# Minibinder swaps against a Streptococcus acidominimus Pleckstrin homology domain protein

The target is a bacterial Pleckstrin homology domain-containing protein from Streptococcus acidominimus, and the sequence used here may be a single domain of it.

Target sequence: MGLLSDFIKNIGQAEKKKIEEHLNELLLPTEQMTATFDFTSDIMIFTDRRLIWVDKQRIGNNRIYYKSFPYRSISHFEIEIYGVGKFKFWTLASTEPVISMTILDVKTAFAFQRAFAEVVSN

The binder is an 83-residue minibinder.

Starting design: DDPPERSAADDIKPGEMRGYARQFRARAREGPFTPEERLAPETLLRDARAQYRRALRRGELSPALARVLERFIRTLRRLLAAQ

Structure prediction before any mutation:
């Protein structure tokens, strides 16, 4: 499994520590992270309960911005893989994609799509 | 590859362009791109040009957006030409 390796590898240690400290406060007591994906401008975190999206561009001193999507709220996703991966997903309440992302590494795009499919295809 | 007309949701987000360029430049410092690795900046260059043309055609190309797109396109062209 290369997902945690990608996370550790792609984030500086100070930034990783800060994000982990915030996540320890945000996760429910029994909630466990099952996968993380570090992308150019954001981080996607899968837990046993929900998808957490972190906006790296909004991280600052004493600030972190994230969105939480219970898996049952997700209606569908779309991915195009050629040169890069272009990924979008929707919630049941939206007519526009709630998240749109570009994944620069094609192998990562395939791994991400598999992880996403596992949590929404029940 | 000519899917249905792309919407704004398919556009490259202006706030992410600097990050993509930075990652490609960092990789380029480690050595020449393989043919497979070149596909990523080539794809984004093609998409950025298409985005510029669509915004211009629709009257949605503000000066700020034009400047960011033009800078991104120029950066990718220079990067790929140096390969």
């Amino acid at each position: 499994m290369g997902l945690l390796s990608d996370f550790i590898k792609n984030i500086g240690q100070a930034e990783k520590k800060k994000i982990e400290e915030h996540l320890n406060e945000l996760l429910l007591p029994t909630e466990q992270m099952t996968a993380t994906f570090d992308f150019t401008s954001d981080i996607m975190i899968f837990t046993d309960r929900r998808l957490i999206w972190v906006d790296k561009q909004r991280i600052g001193n004493n600030r972190i911005y994230y969105k939480s999507f219970p898996y049952r709220s997700i209606s569908h996703f779309e991915i195009e893989i050629y040169g890069v991966g272009k990924f979008k997903f929707w919630t049941l309440a939206s007519t526009e994609p709630v998240i749109s992302m570009t994944i620069l590494d094609v192998k990562t795009a395939f791994a991400f799509q598999r992880a996403f499919a596992e949590v929404v295809s029940n | 590859d000519d899917p249905p007309e792309r919407s704004a949701a398919d556009d490259i987000k202006p706030g992410e362009m600097r990050g993509y360029a930075r990652q490609f430049r960092a990789r380029a410092r480690e050595g020449p791109f393989t043919p497979e690795e070149r596909l990523a900046p080539e794809t984004l260059l093609r998409d950025a040009r298409a985005q510029y043309r669509r915004a211009l055609r629709r009257g949605e190309l503000s000066p700020a957006l034009a400047r960011v797109l033009e800078r991104f396109i120029r950066t990718l062209r220079r990067l790929l030409a140096a390969q």

The site spans target strands bearing Asp42, Glu80, Lys86, Lys88 and Ser100 to Thr102, loops bearing Thr40, Ser41, Tyr82 to Val84, Pro97 and Leu104, and the helical residue Gln57. The binder meets it with an N-terminal loop and its first two helices.

Computation alone supplies the structures and decides whether a swap strengthens, weakens or maintains binding. Each mutant is built from and compared with the reference, the best design up to that point, which is initially the starting design.

## Ala40 to Val

Replacing Ala40 with Val in binder helix 2 gives a mutant that ranks worse. Alanine only grazes the target's Gly83, Val84 and Leu104, whereas valine packs against Leu104. The binder's Gln23 stops packing against target Thr40 and Leu104, while new contacts appear with target Lys86, Ser41 and Gly83. In this setting, the extra bulk may shift how the helices sit.

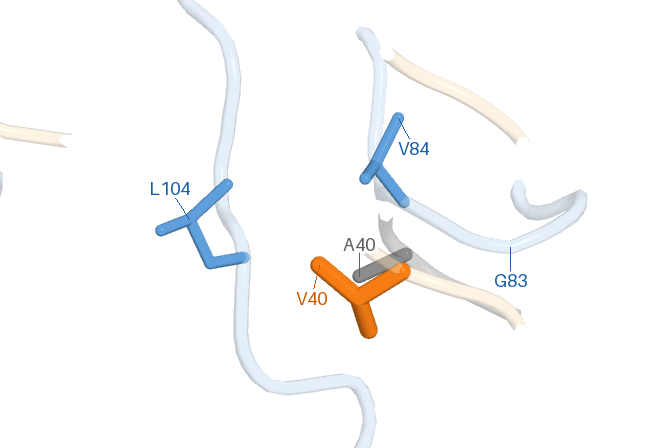
Ala40 to Val beside target Gly83, Val84 and Leu104, with the old side chain gray, the new one orange and target residues blue. The close-ups each come from a single predicted structure, whose polar contacts are dashed; the text goes by what most predictions agree on, which may be fewer bonds.

## Asp10 to Asn, Glu16 to Asp and Gln23 to Arg

Together, Asp10 to Asn, Glu16 to Asp and Gln23 to Arg rank far worse, and no reliable complex is predicted. In the reference, loop residue Asp10 forms a salt bridge with target Lys88. On helix 1, Glu16 rests against target Ser41, and Gln23 hydrogen-bonds to target Thr40. Asparagine removes a charge, aspartate shortens the reach and arginine adds a long cation, so any of them could be responsible.

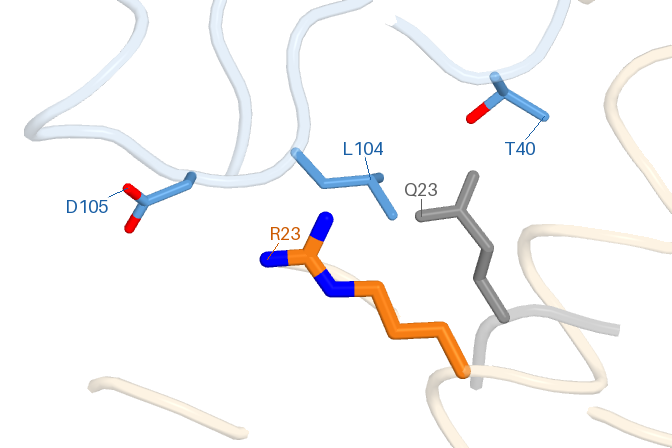
Gln23 to Arg with target Thr40, Leu104 and Asp105.

## Tyr20 to Ile

With Ile in place of Tyr20 on helix 1, the design ranks worse. The tyrosine ring lies across target Thr40, Thr102 and Leu104, but isoleucine reaches only Leu104. Nearby, binder Phe24 loses its packing on Leu104 and Gln23 its packing on Thr40. A broad, flat side chain seems to cover this surface more fully than a short, branched one.

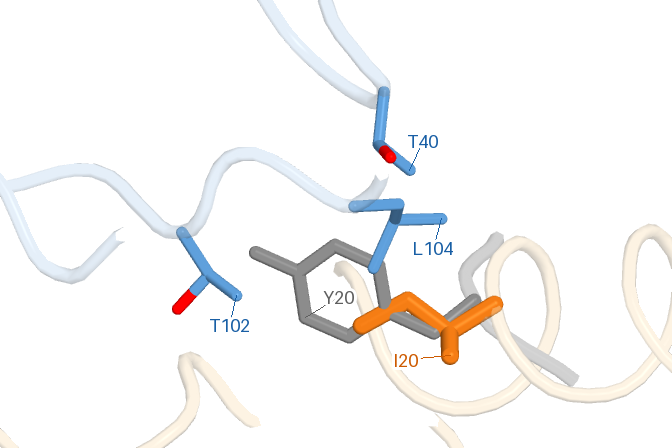
Tyr20 to Ile with target Thr40, Thr102 and Leu104.

## Ala40 to Gln, Leu44 to Ile and Asp47 to Trp

The helix 2 mutant combining Ala40 to Gln, Leu44 to Ile and Asp47 to Trp ranks far worse. It has no dependable bound arrangement. In the reference, Leu44 packs against target Val84 and Asp47 pairs with target Lys86. Tryptophan cannot form that salt bridge, isoleucine reshapes a hydrophobic contact, and glutamine brings a polar group toward a nonpolar patch. Their separate effects are unknown.

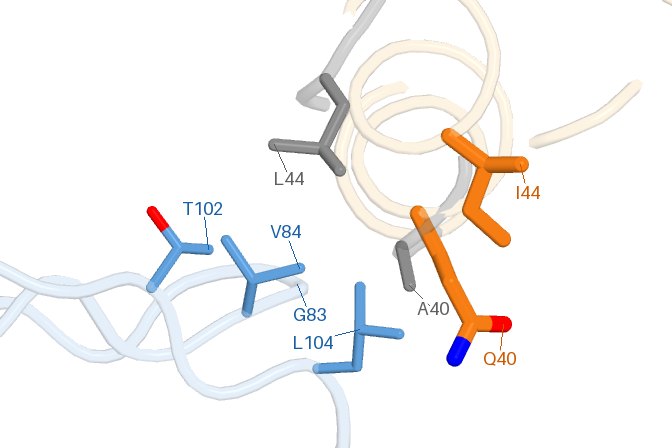
Ala40 to Gln and Leu44 to Ile with target Gly83, Val84, Thr102 and Leu104.

## Ala40 to Tyr

Swapping Ala40 to Tyr ranks far worse. The model no longer places the binder with confidence, so there are no new contacts to inspect. Alanine already sits close to target Gly83, Val84 and Leu104, which suggests there is too little room for an aromatic ring.

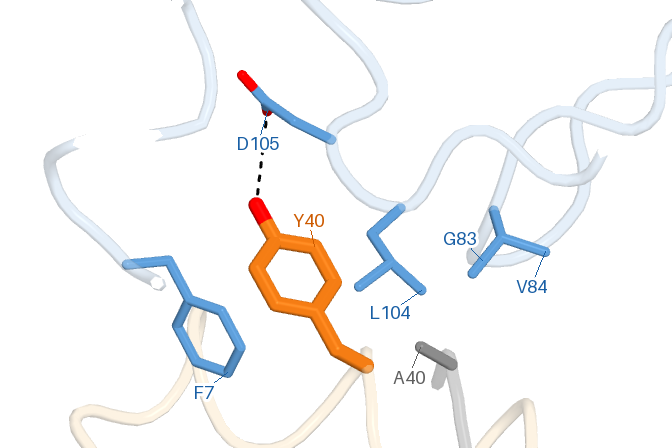
Ala40 to Tyr with target Phe7, Gly83, Val84, Leu104 and Asp105.

## Ala9 to Ile

In the N-terminal loop, Ala9 to Ile ranks worse. Alanine just brushes target Lys88, and isoleucine packs against it. That added contact does not explain the drop, though a bulky, branched residue might restrict the loop's shape.

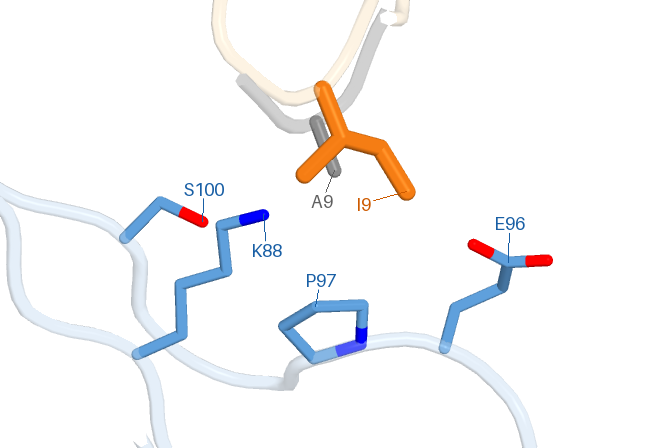
Ala9 to Ile with target Lys88, Glu96, Pro97 and Ser100.

## Phe24 to Val

The Phe24 to Val mutant, on helix 1, also ranks worse. Phenylalanine packs against target Leu104, while valine makes no lasting contact with the target. Binder Leu44 now touches Leu104, apparently without making up for the ring. Hydrophobic character seems insufficient here if the side chain is too short.

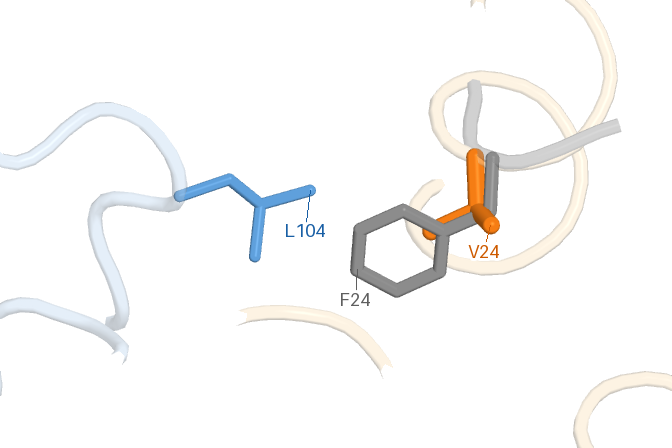
Phe24 to Val with target Leu104.

## Arg46 to Met

Changing Arg46 to Met on helix 2 leaves the rank about the same, and the swap is not kept. Arginine has only a glancing contact with target Tyr82, and methionine has no persistent one. The charge at this peripheral position appears to add little.

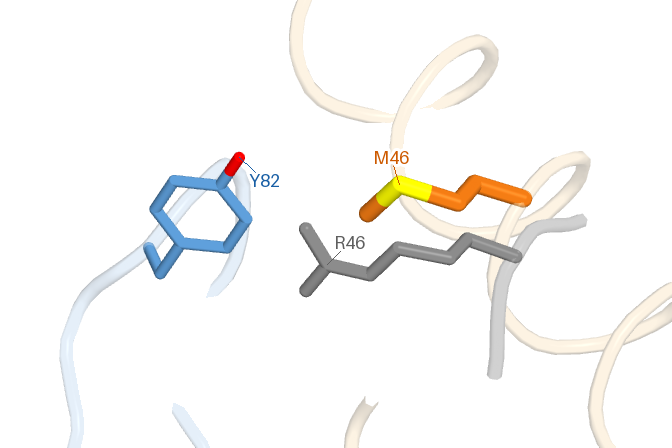
Arg46 to Met with target Tyr82.

## Lys13 to Arg, Gly19 to Ala and Tyr20 to Arg

A mutant carrying Lys13 to Arg, Gly19 to Ala and Tyr20 to Arg ranks far worse, with no trustworthy placement on the target. In the reference, loop residue Lys13 hydrogen-bonds to the backbone of target Ser100, and Gly19 on helix 1 lies close to target Thr40. Putting a flexible cation where the Tyr20 ring covers Leu104 is a plausible cause, but the altered tip at position 13 and the added methyl at 19 could also matter.

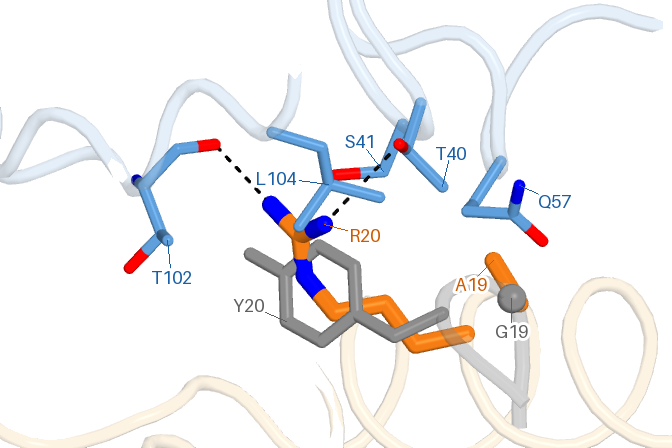
Tyr20 to Arg and Gly19 to Ala with target Thr40, Ser41, Gln57, Thr102 and Leu104.

## Arg6 to His, Leu39 to Lys and Asp47 to Leu

Making Arg6 to His, Leu39 to Lys and Asp47 to Leu at once ranks far worse. Loop residue Arg6 forms a salt bridge with target Glu80, whereas histidine has no stable contact. On helix 2, Leu47 packs against target Tyr82 in place of the aspartate's bridge to Lys86. Lys39 packs against target Gly83, which leucine only skimmed, and binder Thr43 gains a hydrogen bond to the Tyr82 backbone. The lost charge pairs probably outweigh these gains, although no swap is isolated.

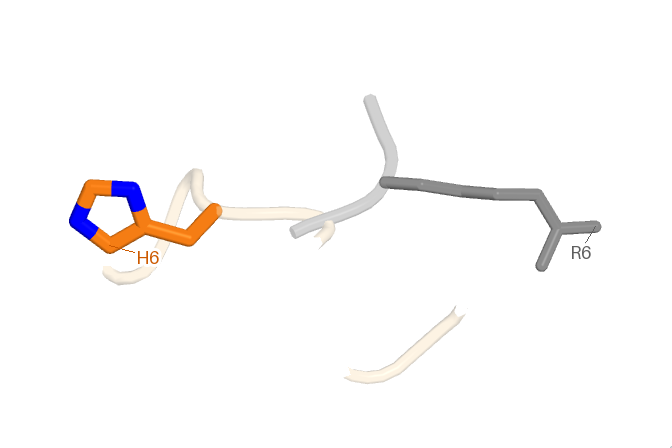
Arg6 to His, with the old binder laid onto the new pose and no target residue near enough to draw.

## Lys13 to Thr, Tyr20 to Leu and Arg46 to Phe

The combination of Lys13 to Thr, Tyr20 to Leu and Arg46 to Phe ranks far worse. No convincing complex emerges. Threonine lacks the length with which lysine reaches target Ser100, leucine lacks the ring that spans target Thr40, Thr102 and Leu104, and phenylalanine adds bulk near target Tyr82. The blame cannot be assigned to any one of them.

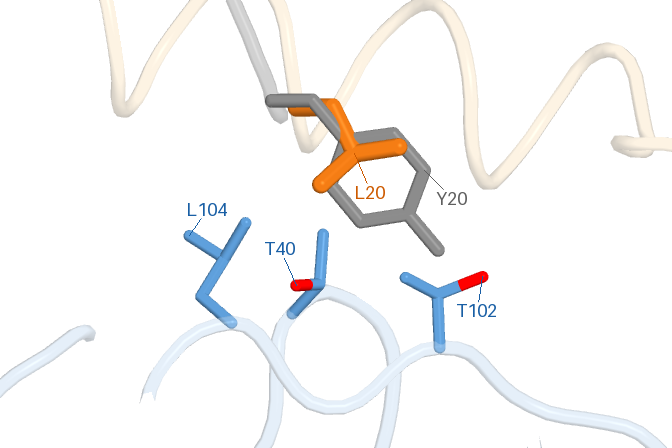
Tyr20 to Leu with target Thr40, Thr102 and Leu104.

## Lys13 to Ser

On its own, Lys13 to Ser ranks far worse. Lysine both packs against target Ser100 and hydrogen-bonds to its backbone, and serine does neither. Although the backbone of binder Ala9 picks up a bond to Ser100, Arg6 loses its salt bridge with target Glu80, Glu16 leaves target Ser41, and Gln23 leaves target Leu104. Such scattered losses suggest that the lysine helps position both the loop and helix 1.

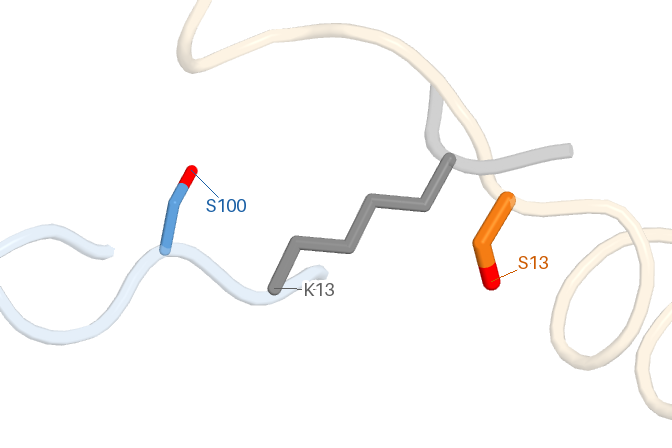
Lys13 to Ser with target Ser100.

## Leu56 to Arg

With Leu56 changed to Arg on helix 2, the mutant ranks better and becomes the reference. Neither side chain makes a sustained contact with the target, so the contacts offer no explanation. Arginine suits helices and solvent exposure, and an effect on the binder's own fold is one possibility.

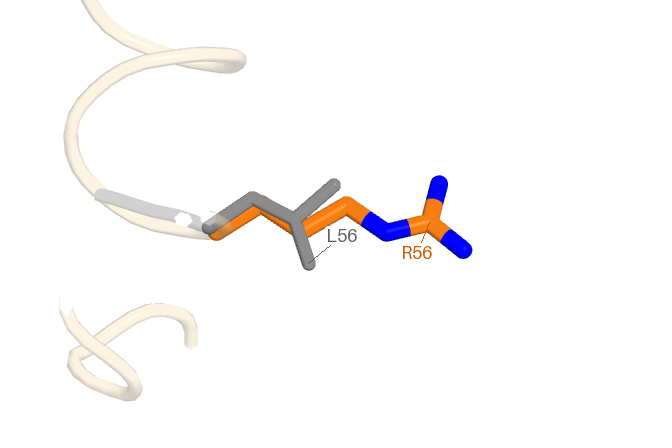
Leu56 to Arg, with the old binder laid onto the new pose and no target residue within drawing distance.

## Ser7 to Asp

Adding Ser7 to Asp to the new reference makes little difference to the rank, and it is not carried forward. This loop position stays clear of the target with either residue, so the added negative charge has no evident partner there.

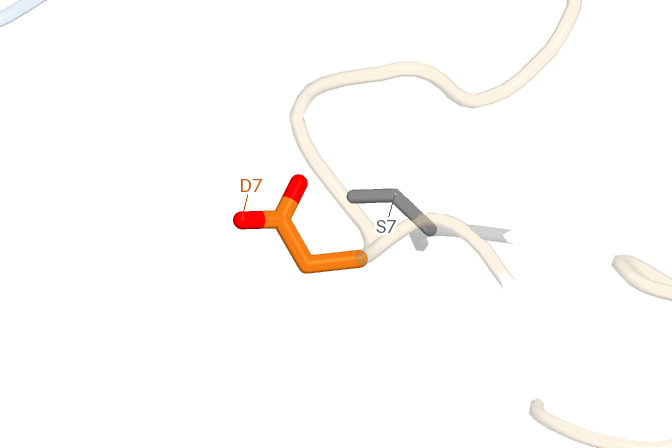
Ser7 to Asp, with no target residue close enough to show.

## Ala9 to Ser

Ala9 to Ser ranks about level with the reference and is not retained. The new hydroxyl hydrogen-bonds to target Lys88, while binder Lys13 stops packing against target Ser100. These changes may offset each other, or an exposed hydrogen bond may be worth little in competition with water. Alongside the isoleucine mutant, this suggests that position 9 prefers a small residue.

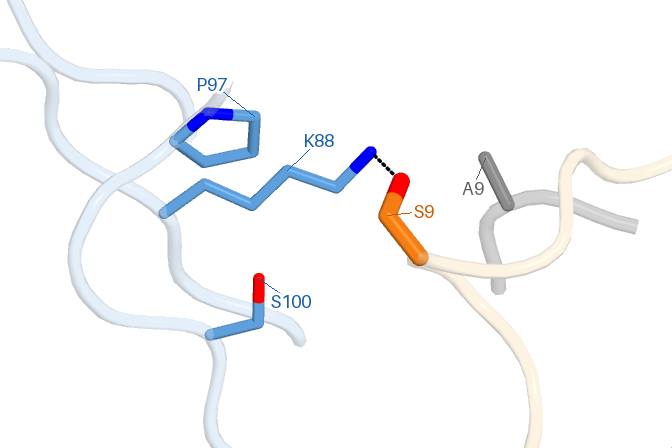
Ala9 to Ser with target Lys88, Pro97 and Ser100.

## Tyr20 to Phe, Ala40 to Val and Ser62 to Thr

The mutant with Tyr20 to Phe, Ala40 to Val and Ser62 to Thr ranks better and becomes the reference. Phenylalanine retains the packing on target Thr40, Thr102 and Leu104, so the hydroxyl appears dispensable. Val40 only grazes target Gly83, Val84 and Leu104, as alanine did, and loop position 62 remains away from the target.

The N-terminal loop gains contacts: Pro4 packs against target Glu80, and the backbones of Ala9 and Asp10 hydrogen-bond to target Ser100 and Lys86, respectively. Meanwhile, binder Gly15 loses its bond to target Gln57, and Lys13 and Glu16 stop packing against target Ser100 and Ser41. No single swap can take the credit. Since Val40 alone ranks worse in the starting design, its effect either depends on context or is outweighed here.

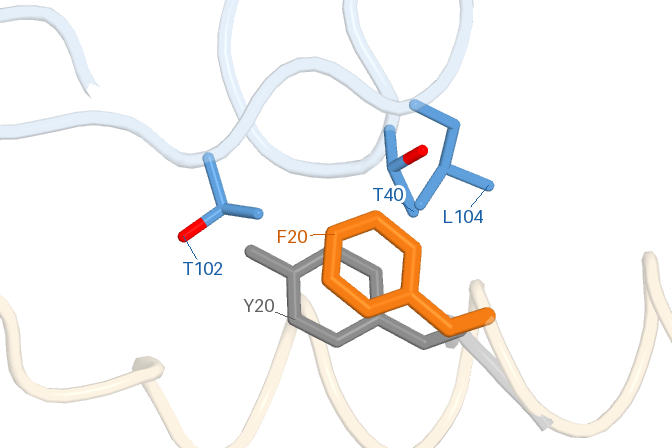
Tyr20 to Phe with target Thr40, Thr102 and Leu104.

## The resulting design

The best design overall carries Tyr20 to Phe, Ala40 to Val, Leu56 to Arg and Ser62 to Thr. It ranks far better than the starting design, and its interface is predicted with confidence.

Final design: DDPPERSAADDIKPGEMRGFARQFRARAREGPFTPEERLVPETLLRDARAQYRRARRRGELTPALARVLERFIRTLRRLLAAQ

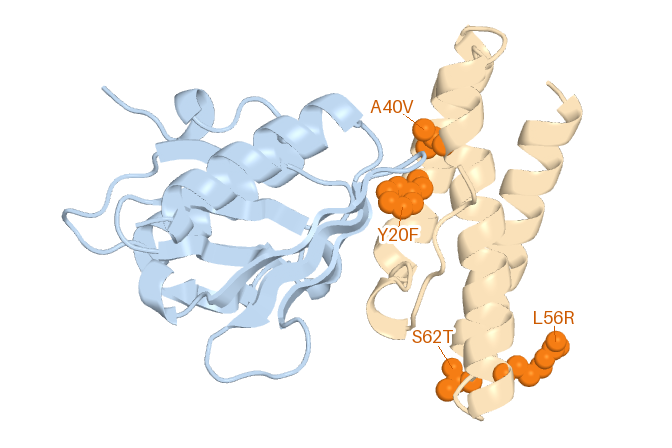
The whole final complex, with the target pale blue, the binder pale orange and the side chains that differ from the start as orange spheres.

## What the target wants from a binder

The predictions favor aromatic rings at binder positions 20 and 24, the first spanning target Thr40, Thr102 and Leu104 and the second resting on Leu104. Beside them, the final model has hydrophobic Leu44 against target Val84 and polar Gln23 bonded to target Thr40.

They also favor lysine at position 13, which in the final model bonds to the target's Ser100 backbone and pairs with its Asp42. Complementary charges look worth keeping too: binder Arg6 with target Glu80, Asp10 with Lys88, and Asp47 with Lys86. The evidence for these pairs is less direct, because they are only swapped in combinations.

The models disfavor short, branched replacements for the rings, a short side chain at 13, bulk at 9 and a large residue at 40, where alanine or, in some settings, valine fits. A new contact at the swapped position is no guarantee of stronger predicted binding.